# Fitting a nanobody to the helical face of an integrase-like protein

A tyrosine stands out from a helix of the target, an integrase-like protein from Sphingobacteriaceae, and four nonpolar side chains of the starting nanobody gather around it. Every structure and effect on binding described here is computed, with none measured in a laboratory.

Target sequence: MRTNINLLFYLKKRSTYKNGPVAIYLRFTVDGQRAEASTGKTCDPSRWNTQADRAIGTKEDARTLNSYLDTLQAKAQEIHRWMTANDEMVTAESLKNRFIYW

Starting binder: QVQLVESGGGLVQPGGSLRLSCVDSRSDLEVLLDNWYRQAPGKERELVAALINGGITDYADSVKGRFTISRDNAKNTVYLQMRDLKPEDTAVYYCNLFALGLLGGAPWGQGTQVTVSS

Structure prediction before any mutation:
């Protein structure tokens, strides 16, 4: 039985945010439960497309960031496939833990 | 399993250069992402450089223009060429990778110490 997962990149603003770049996090959602991991990258909210969960634009800096995020998404999907093939329980927390330590 | 071994660190003066190496134990991996991280005492590990799909490079703002990441597939080695080193570059440097078909993950190595002081 395969468990469906949802992956979302988002800007994690702190309550004290005023301006400037914000850390990008990857959220894992499994059966309504959430876990998250830092991507190690930041983006200014004015340059972020929330619907696309990617940076806006086609210049080199946006292309590079988006390529990095695409690769992180591929990593999470490959981990999910591997866990499923090996009958490991897939939860938001277990997927996040595998993602961080791979 | 993949084992990662970092080397090439040392003590250098400000303005100096070092080339870090990270050898992986497998030659049959399709590597999609190589990373270098660093961790200074009392700080969290931070991403320094990424080599994406073997061609696209990305750097932290603090090292852009001074550091260069590259990979030699014949040697299963990723490099971090560091130039114009500054005291704030002092840290333990770690490599990491993601590859298709990798089973069991790639655990963090011991890292290699870089110390920049006069």
């Amino acid at each position: 039985m395969r468990t469906n997962i949802n992956l979302l990149f988002y800007l994690k603003k702190r309550s004290t945010y005023k301006n400037g770049p914000v850390a990008i996090y990857l959220r894992f959602t499994v059966d309504g439960q959430r876990a998250e991991a830092s991507t190690g990258k930041t983006c200014d909210p004015s340059r972020w497309n929330t619907q696309a969960d990617r940076a806006i634009g086609t210049k080199e800096d946006a292309r590079t960031l988006n390529s990095y995020l695409d690769t992180l998404q591929a990593k999470a999907q490959e981990i999910h496939r591997w866990m499923t093939a090996n009958d490991e329980m897939v939860t938001a927390e277990s997927l996040k833990n595998r993602f961080i330590y791979w | 399993q993949v084992q990662l071994v970092e080397s090439g660190g040392g003590l250098v003066q400000p303005g100096g250069s070092l080339r870090l190496s990270c050898v992986d134990s497998r030659s049959d991996l399709e590597v999609l992402l190589d990373n270098w991280y660093r961790q200074a005492p009392g700080k969290e590990r931070e991403l320094v450089a990424a080599l994406i799909n073997g061609g696209i490079t990305d750097y932290a703002d603090s090292v852009k223009g001074r550091f260069t990441i590259s990979r030699d597939n014949a040697k299963n080695t990723v490099y971090l060429q560091m130039r114009d080193l500054k005291p704030e570059d002092t840290a333990v440097y770690y490599c990491n990778l993601f590859a298709l078909g990798l089973l069991g993950g790639a655990p963090w190595g011991q890292g290699t110490q870089v110390t920049v002081s006069s």

Numbering runs sequentially along each chain, without an antibody scheme. The tyrosine is target Tyr68, met by binder Leu33, Leu47, Ala50 and Ile52. Nearby, binder Ile56 and Asp58 in CDR2 rest on target Thr64, while Phe98 and Leu103 in CDR3 lie farther along the helix. Each mutant is built on the running best, initially the starting binder, and compared with it.

## The central helix and the CDR3 loop

How do L33P, I52L and F98H together affect the binder's affinity for the target?

Result: Predicted affinity decreases. In the running best, Leu33 and Ile52 share target Tyr68, and Phe98 lies against target Ala74, Lys75 and Glu78. The mutant cannot be placed reliably. Proline restricts the backbone and histidine is more polar than phenylalanine, but no single substitution can be blamed.

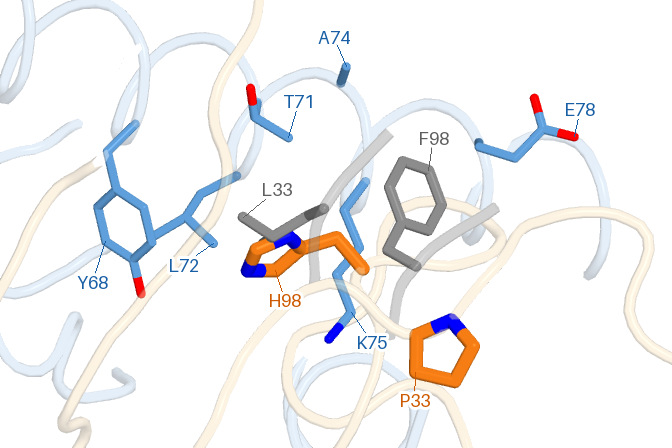
F98H and L33P overlaid on the earlier pose near target Tyr68, Thr71 and Lys75, with old side chains gray, new ones orange and target residues blue. The close-ups each come from a single predicted structure, whose polar contacts are dashed; the text counts only contacts that most of the models share.

Good or bad for binding: G104A with G105R?

Result: Bad, by prediction. Both binder glycines graze target Trp102, and Gly104 also brushes target Trp82. No dependable pose emerges for the mutant, so crowding by arginine and altered loop flexibility remain only possibilities.

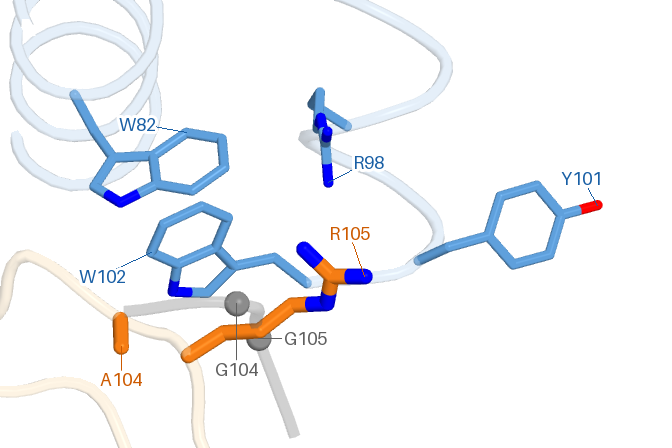
G104A and G105R beside target Trp82, Arg98 and Trp102.

Do N96V, L102I and G104F give the target a stronger partner than the running best?

Result: No, a weaker one is predicted. All three original residues lightly touch target Trp102. A phenylalanine might seem a natural neighbour for tryptophan, but the mutant's placement is too uncertain to show any such pairing or explain the loss.

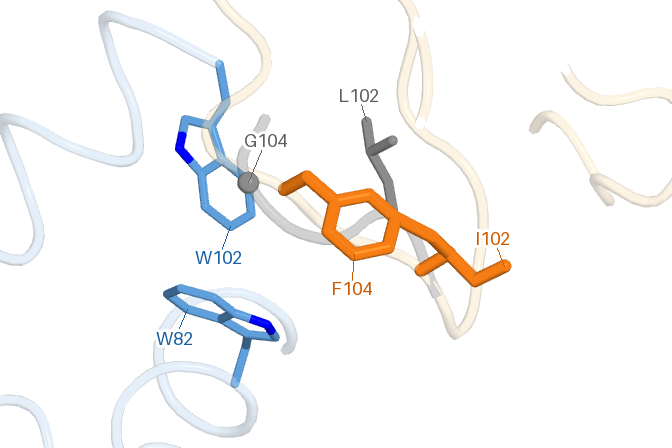
G104F and L102I near target Trp82 and Trp102.

A quick check on F98Q: gain, loss, or wash?

Result: A predicted loss. Binder Phe98 covers target Ala74, Lys75 and Glu78, whereas the glutamine mutant has no trustworthy pose. Lysine and glutamate carry their charges on hydrocarbon stems, so this patch probably suits a broad nonpolar ring better than a flexible amide.

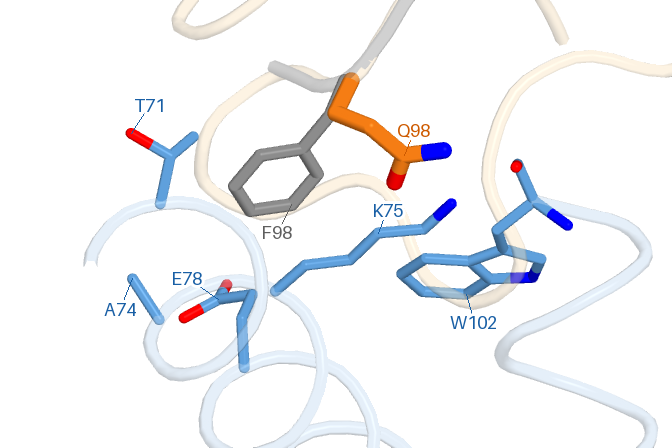
F98Q overlaid on the earlier pose, facing target Ala74, Lys75 and Glu78.

What is the effect of L32K, A50K and L103F on affinity?

Result: Computed affinity falls. Binder Leu32 skims target Thr71, Ala50 sits against target Tyr68, and Leu103 leans on target Trp82. A long, charged lysine may fit poorly in the alanine's space, though three changes and an unresolved pose leave the cause open.

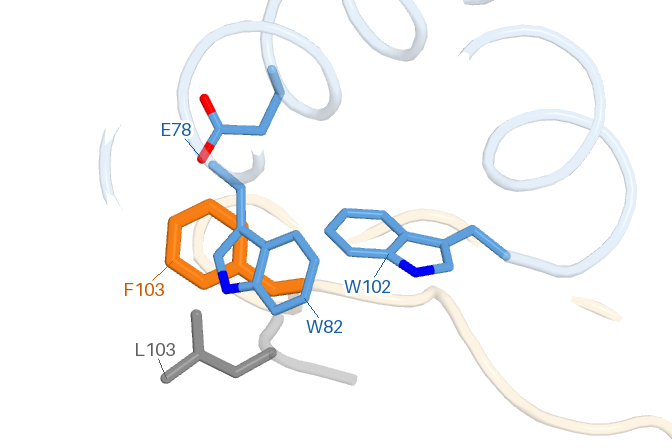
L103F overlaid on the earlier pose near target Glu78, Trp82 and Trp102.

Are L32I, I52L and L102H good or bad for binding?

Result: Bad, in the model. Binder Ile52 nestles against target Ser67 and Tyr68, while the two leucines make only glancing contact. Swapping leucine and isoleucine preserves size but moves a branch, which can disturb packing. Without a credible pose, the contacts cannot say whether that or the histidine matters.

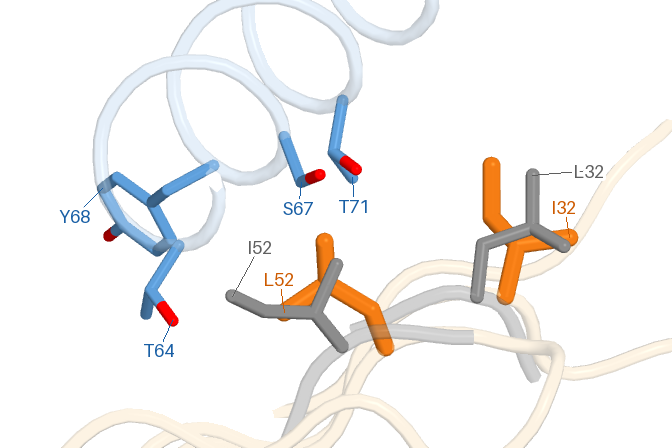
I52L and L32I beside target Ser67, Tyr68 and Thr71.

Could Y59N with N96L make a stronger partner for the target?

Result: No, it is expected to be weaker. Binder Tyr59 just reaches target Lys41, and Asn96 brushes target Lys75 and Trp102. These faint contacts do not explain the decline, and the mutant's position is uncertain. The starting binder remains the running best.

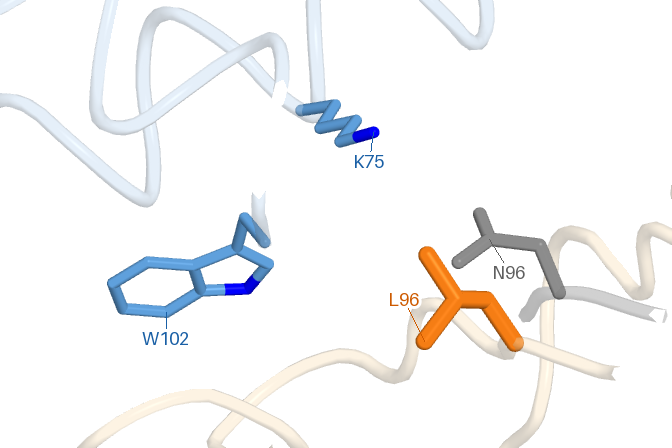
N96L near target Lys75 and Trp102.

G104P on its own: gain, loss, or wash?

Result: A predicted gain. Where binder Gly104 only grazes target Trp82 and Trp102, proline settles against both. Its ring offers a compact nonpolar surface well suited to aromatic faces, and its rigidity may also steady the loop. G104P is carried forward.

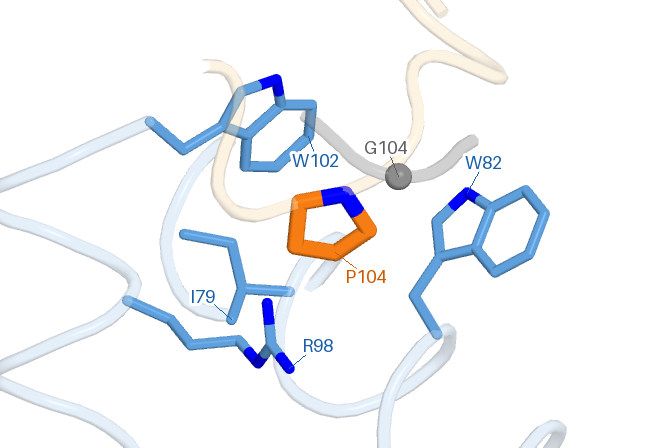
G104P beside target Trp82 and Trp102, with the old binder overlaid on the new pose.

## CDR2 and the surface around target Lys41 and Thr64

How does affinity respond to N53K, D58V and G105L?

Result: Modelled affinity increases. Binder Asp58 gives up its salt bridge to target Lys41, and valine instead fits against that lysine and target Tyr68. The lysine finds other binder partners: a hydrogen bond with the Tyr59 backbone and a salt bridge with Asp61. In CDR3, Leu105 turns a faint touch on target Trp102 into packing. Binder Asn53 skims target Thr71, but its lysine replacement holds no steady contact.

Added nonpolar contact plausibly helps, although no substitution is isolated. All three join the running best.

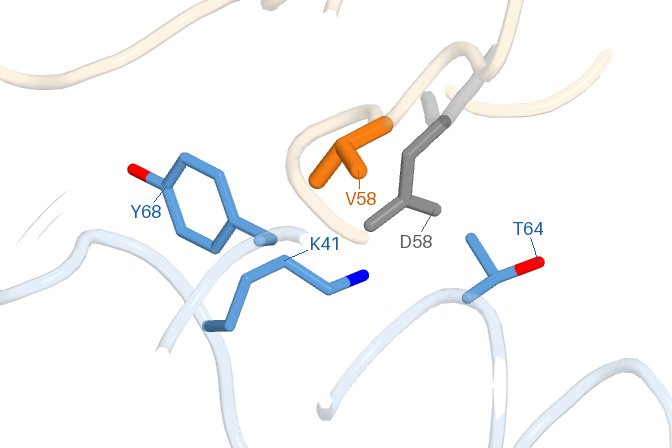
D58V among target Lys41, Thr64 and Tyr68.

Good or bad for binding: I52V?

Result: Bad, by a large predicted margin. One carbon shorter, binder Val52 keeps target Tyr68 but loses target Ser67. The salt bridge from binder Asp61 to target Lys41 also disappears, suggesting a wider shift in how this particular design sits. Ile52 stays.

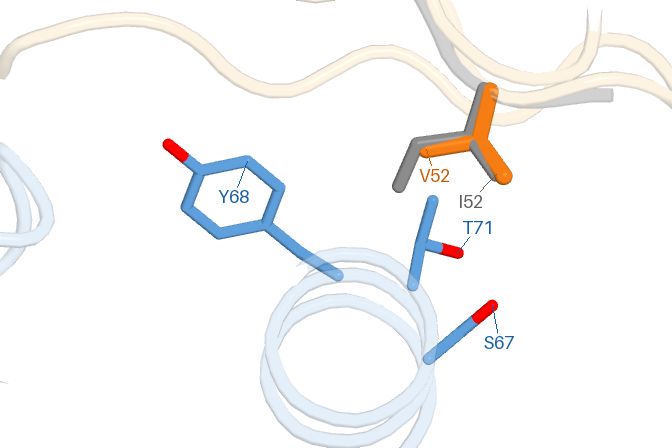
I52V next to target Ser67, Tyr68 and Thr71.

Would I56K with T57A give the target a stronger partner than the running best?

Result: Yes, a stronger one is predicted. Binder Lys56 preserves the isoleucine's packing on target Thr64 and adds a salt bridge to target Glu60, while binder position 57 hardly meets Thr64 before or after. Binder Leu33 regains a contact with target Tyr68 that lapsed in the N53K, D58V and G105L mutant, and binder Asp61 loses its salt bridge.

Lysine's nonpolar stem and charged tip seem well matched here, but its effect cannot be separated from the alanine's. Both are kept.

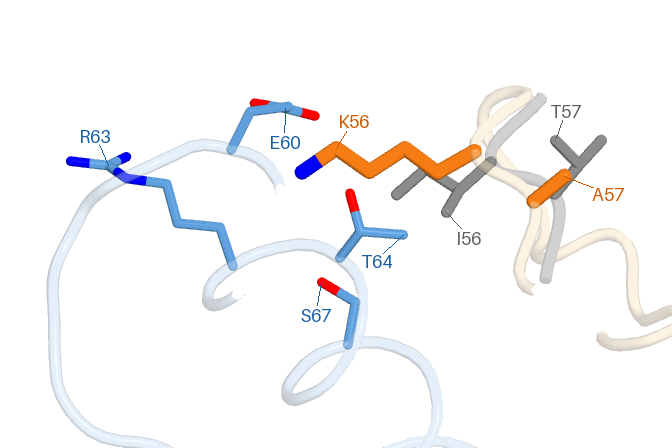
I56K and T57A near target Glu60, Arg63 and Thr64.

I52V on this running best: gain, loss, or wash?

Result: A wash, as computed. This time binder Val52 reaches both target Ser67 and Tyr68, just as isoleucine does. The cost of the shorter side chain apparently depends on its CDR2 neighbours. The running best retains Ile52.

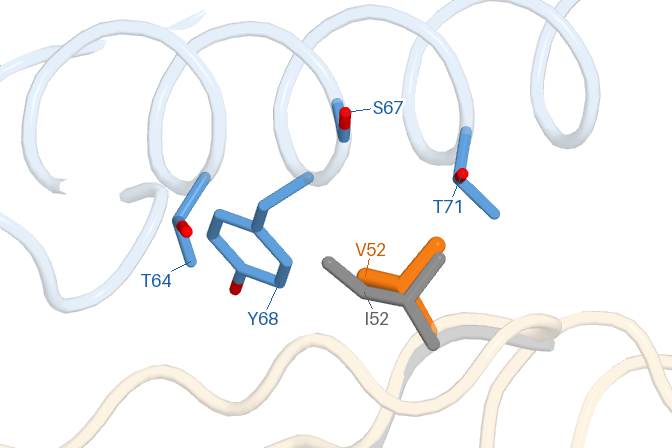
I52V alongside target Thr64, Ser67 and Tyr68.

## Both ends of the interface and the CDR1 contact between them

What do K56I, V58N and L103P do to affinity?

Result: Predicted affinity drops sharply. The mutant, which finds no convincing pose, removes the charge that pairs with target Glu60. It also replaces the valine lying on target Lys41, Thr64 and Tyr68 with a polar amide, and the leucine on target Glu78 and Trp82 with a shorter ring. Any of these could contribute.

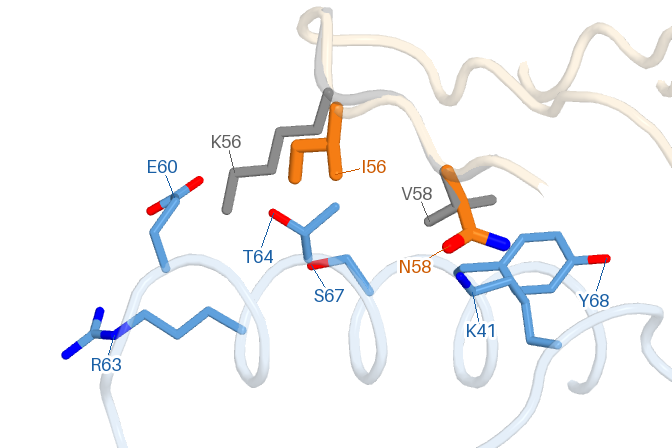
V58N and K56I overlaid on the earlier pose near target Lys41, Glu60 and Tyr68.

Is L33F with L103P good or bad for binding?

Result: Very bad, by prediction. Binder Phe33 keeps target Thr71 but trades Tyr68 for Lys75, and binder Pro103 keeps target Trp82 but loses Glu78. Binder Lys56 also parts from target Glu60, and binder Phe98 from target Ala74.

New contacts from binder Leu47 to target Tyr68 and from binder Asp61 to target Lys41 do not compensate. Such scattered changes suggest that the pair shifts the whole binder.

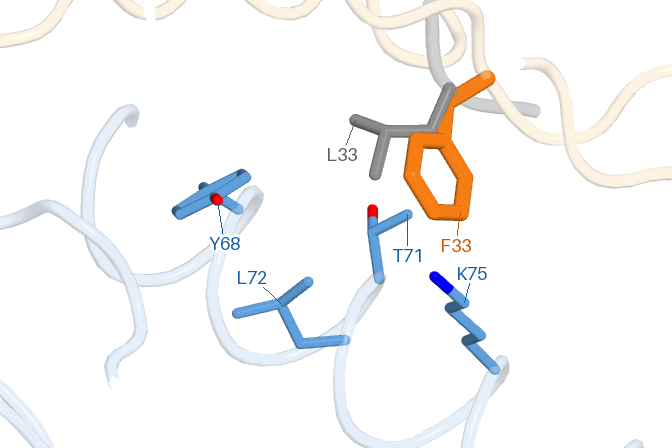
L33F among target Tyr68, Thr71 and Lys75.

Does the target get a stronger partner from L33Y, L105K and A106V?

Result: No, a far weaker one in the model. Binder Leu33 fits against target Tyr68 and Thr71, Leu105 lies on target Ile79 and Trp102, and Ala106 only brushes that tryptophan. The mutant's contacts cannot be read with confidence. A ring at 33 may be too bulky, and a charge at 105 may suit the nonpolar patch poorly.

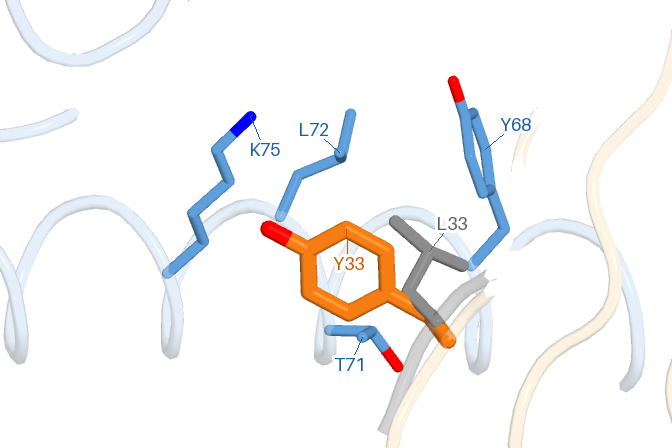
L33Y overlaid on the earlier pose beside target Tyr68, Thr71 and Lys75.

A quick check on K56H, A57S and L103E: gain, loss, or wash?

Result: A large predicted loss. Binder His56 lacks the salt bridge to target Glu60 and, like either residue at 57, scarcely reaches target Thr64. Binder Glu103 merely grazes target Trp82, and binder Leu105 loses its packing on target Trp102. Histidine is shorter than lysine and mostly neutral, while the new glutamate may be repelled by target Glu78, so both ends probably suffer.

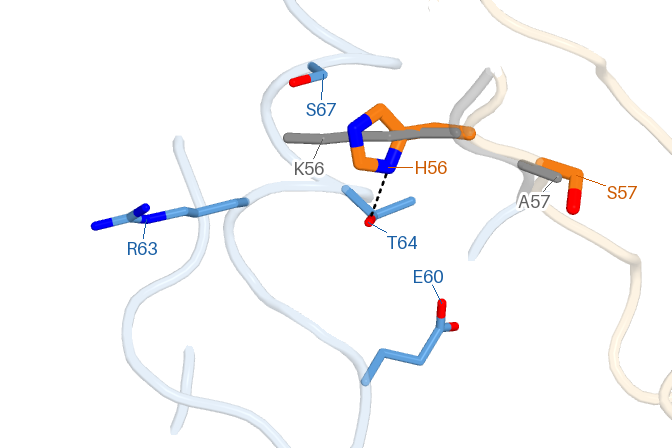
K56H and A57S near target Glu60 and Thr64.

How do Y59E, P104H and L105Y change affinity?

Result: Computed affinity decreases greatly. In the running best, the Tyr59 backbone hydrogen-bonds to target Lys41, Pro104 rests on target Trp82, and Leu105 meets target Ile79 and Trp102. Glutamate could in principle keep a backbone bond, so suspicion falls on the larger, more polar rings in CDR3, but there is no reliable pose to confirm this.

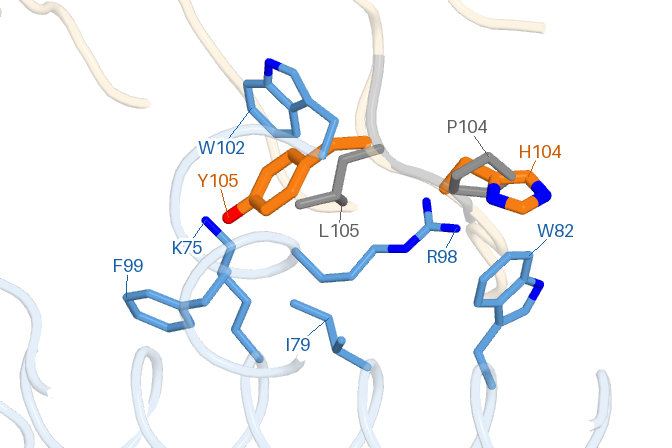
L105Y and P104H overlaid on the earlier pose near target Ile79, Trp82 and Trp102.

## The whole interface

The best design carries N53K, I56K, T57A, D58V, G104P and G105L. It is predicted to bind far better than the starting binder, with moderate confidence in the modelled interface.

Final binder: QVQLVESGGGLVQPGGSLRLSCVDSRSDLEVLLDNWYRQAPGKERELVAALIKGGKAVYADSVKGRFTISRDNAKNTVYLQMRDLKPEDTAVYYCNLFALGLLPLAPWGQGTQVTVSS

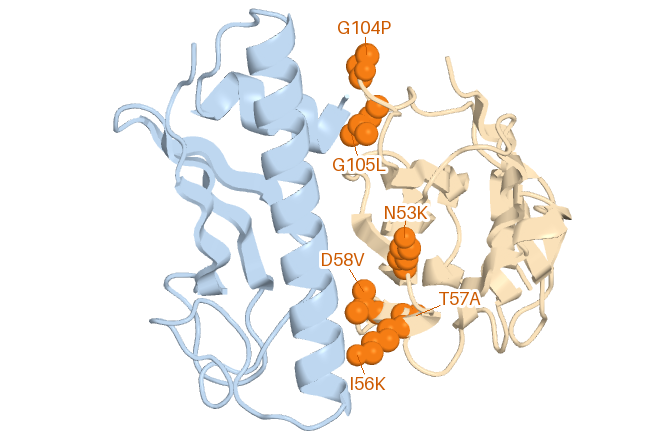
The final complex, with the target pale blue, the binder pale orange and side chains that differ from the start as orange spheres.

At the centre, the predictions favor modest aliphatic side chains around target Tyr68: binder Leu33, Ala50, Ile52 and Val58. Isoleucine is the safer choice at 52, since valine matches it in only one of two settings. Farther along, they favor the ring of binder Phe98 over glutamine, and nonpolar Leu103, Pro104 and Leu105 against the patch formed by target Ile79, Trp82 and Trp102. Proline at 104 is the only improvement demonstrated on its own.

At the polar end, the favored design pairs binder Lys56 with target Glu60, and makes hydrogen bonds from the binder's Tyr59 backbone and Asp61 to target Lys41 and Thr42 respectively. Binder Lys64 remains close to the like charge of target Lys41, a possible liability.

The predictions argue against aromatic rings or proline at binder position 33, lysine at 50, proline or glutamate at 103, and aromatic or positively charged residues at 104 and 105, though these warnings all come from combined substitutions. Overall they favor closely fitted nonpolar side chains along the helix, with a positive charge where it can reach target Glu60.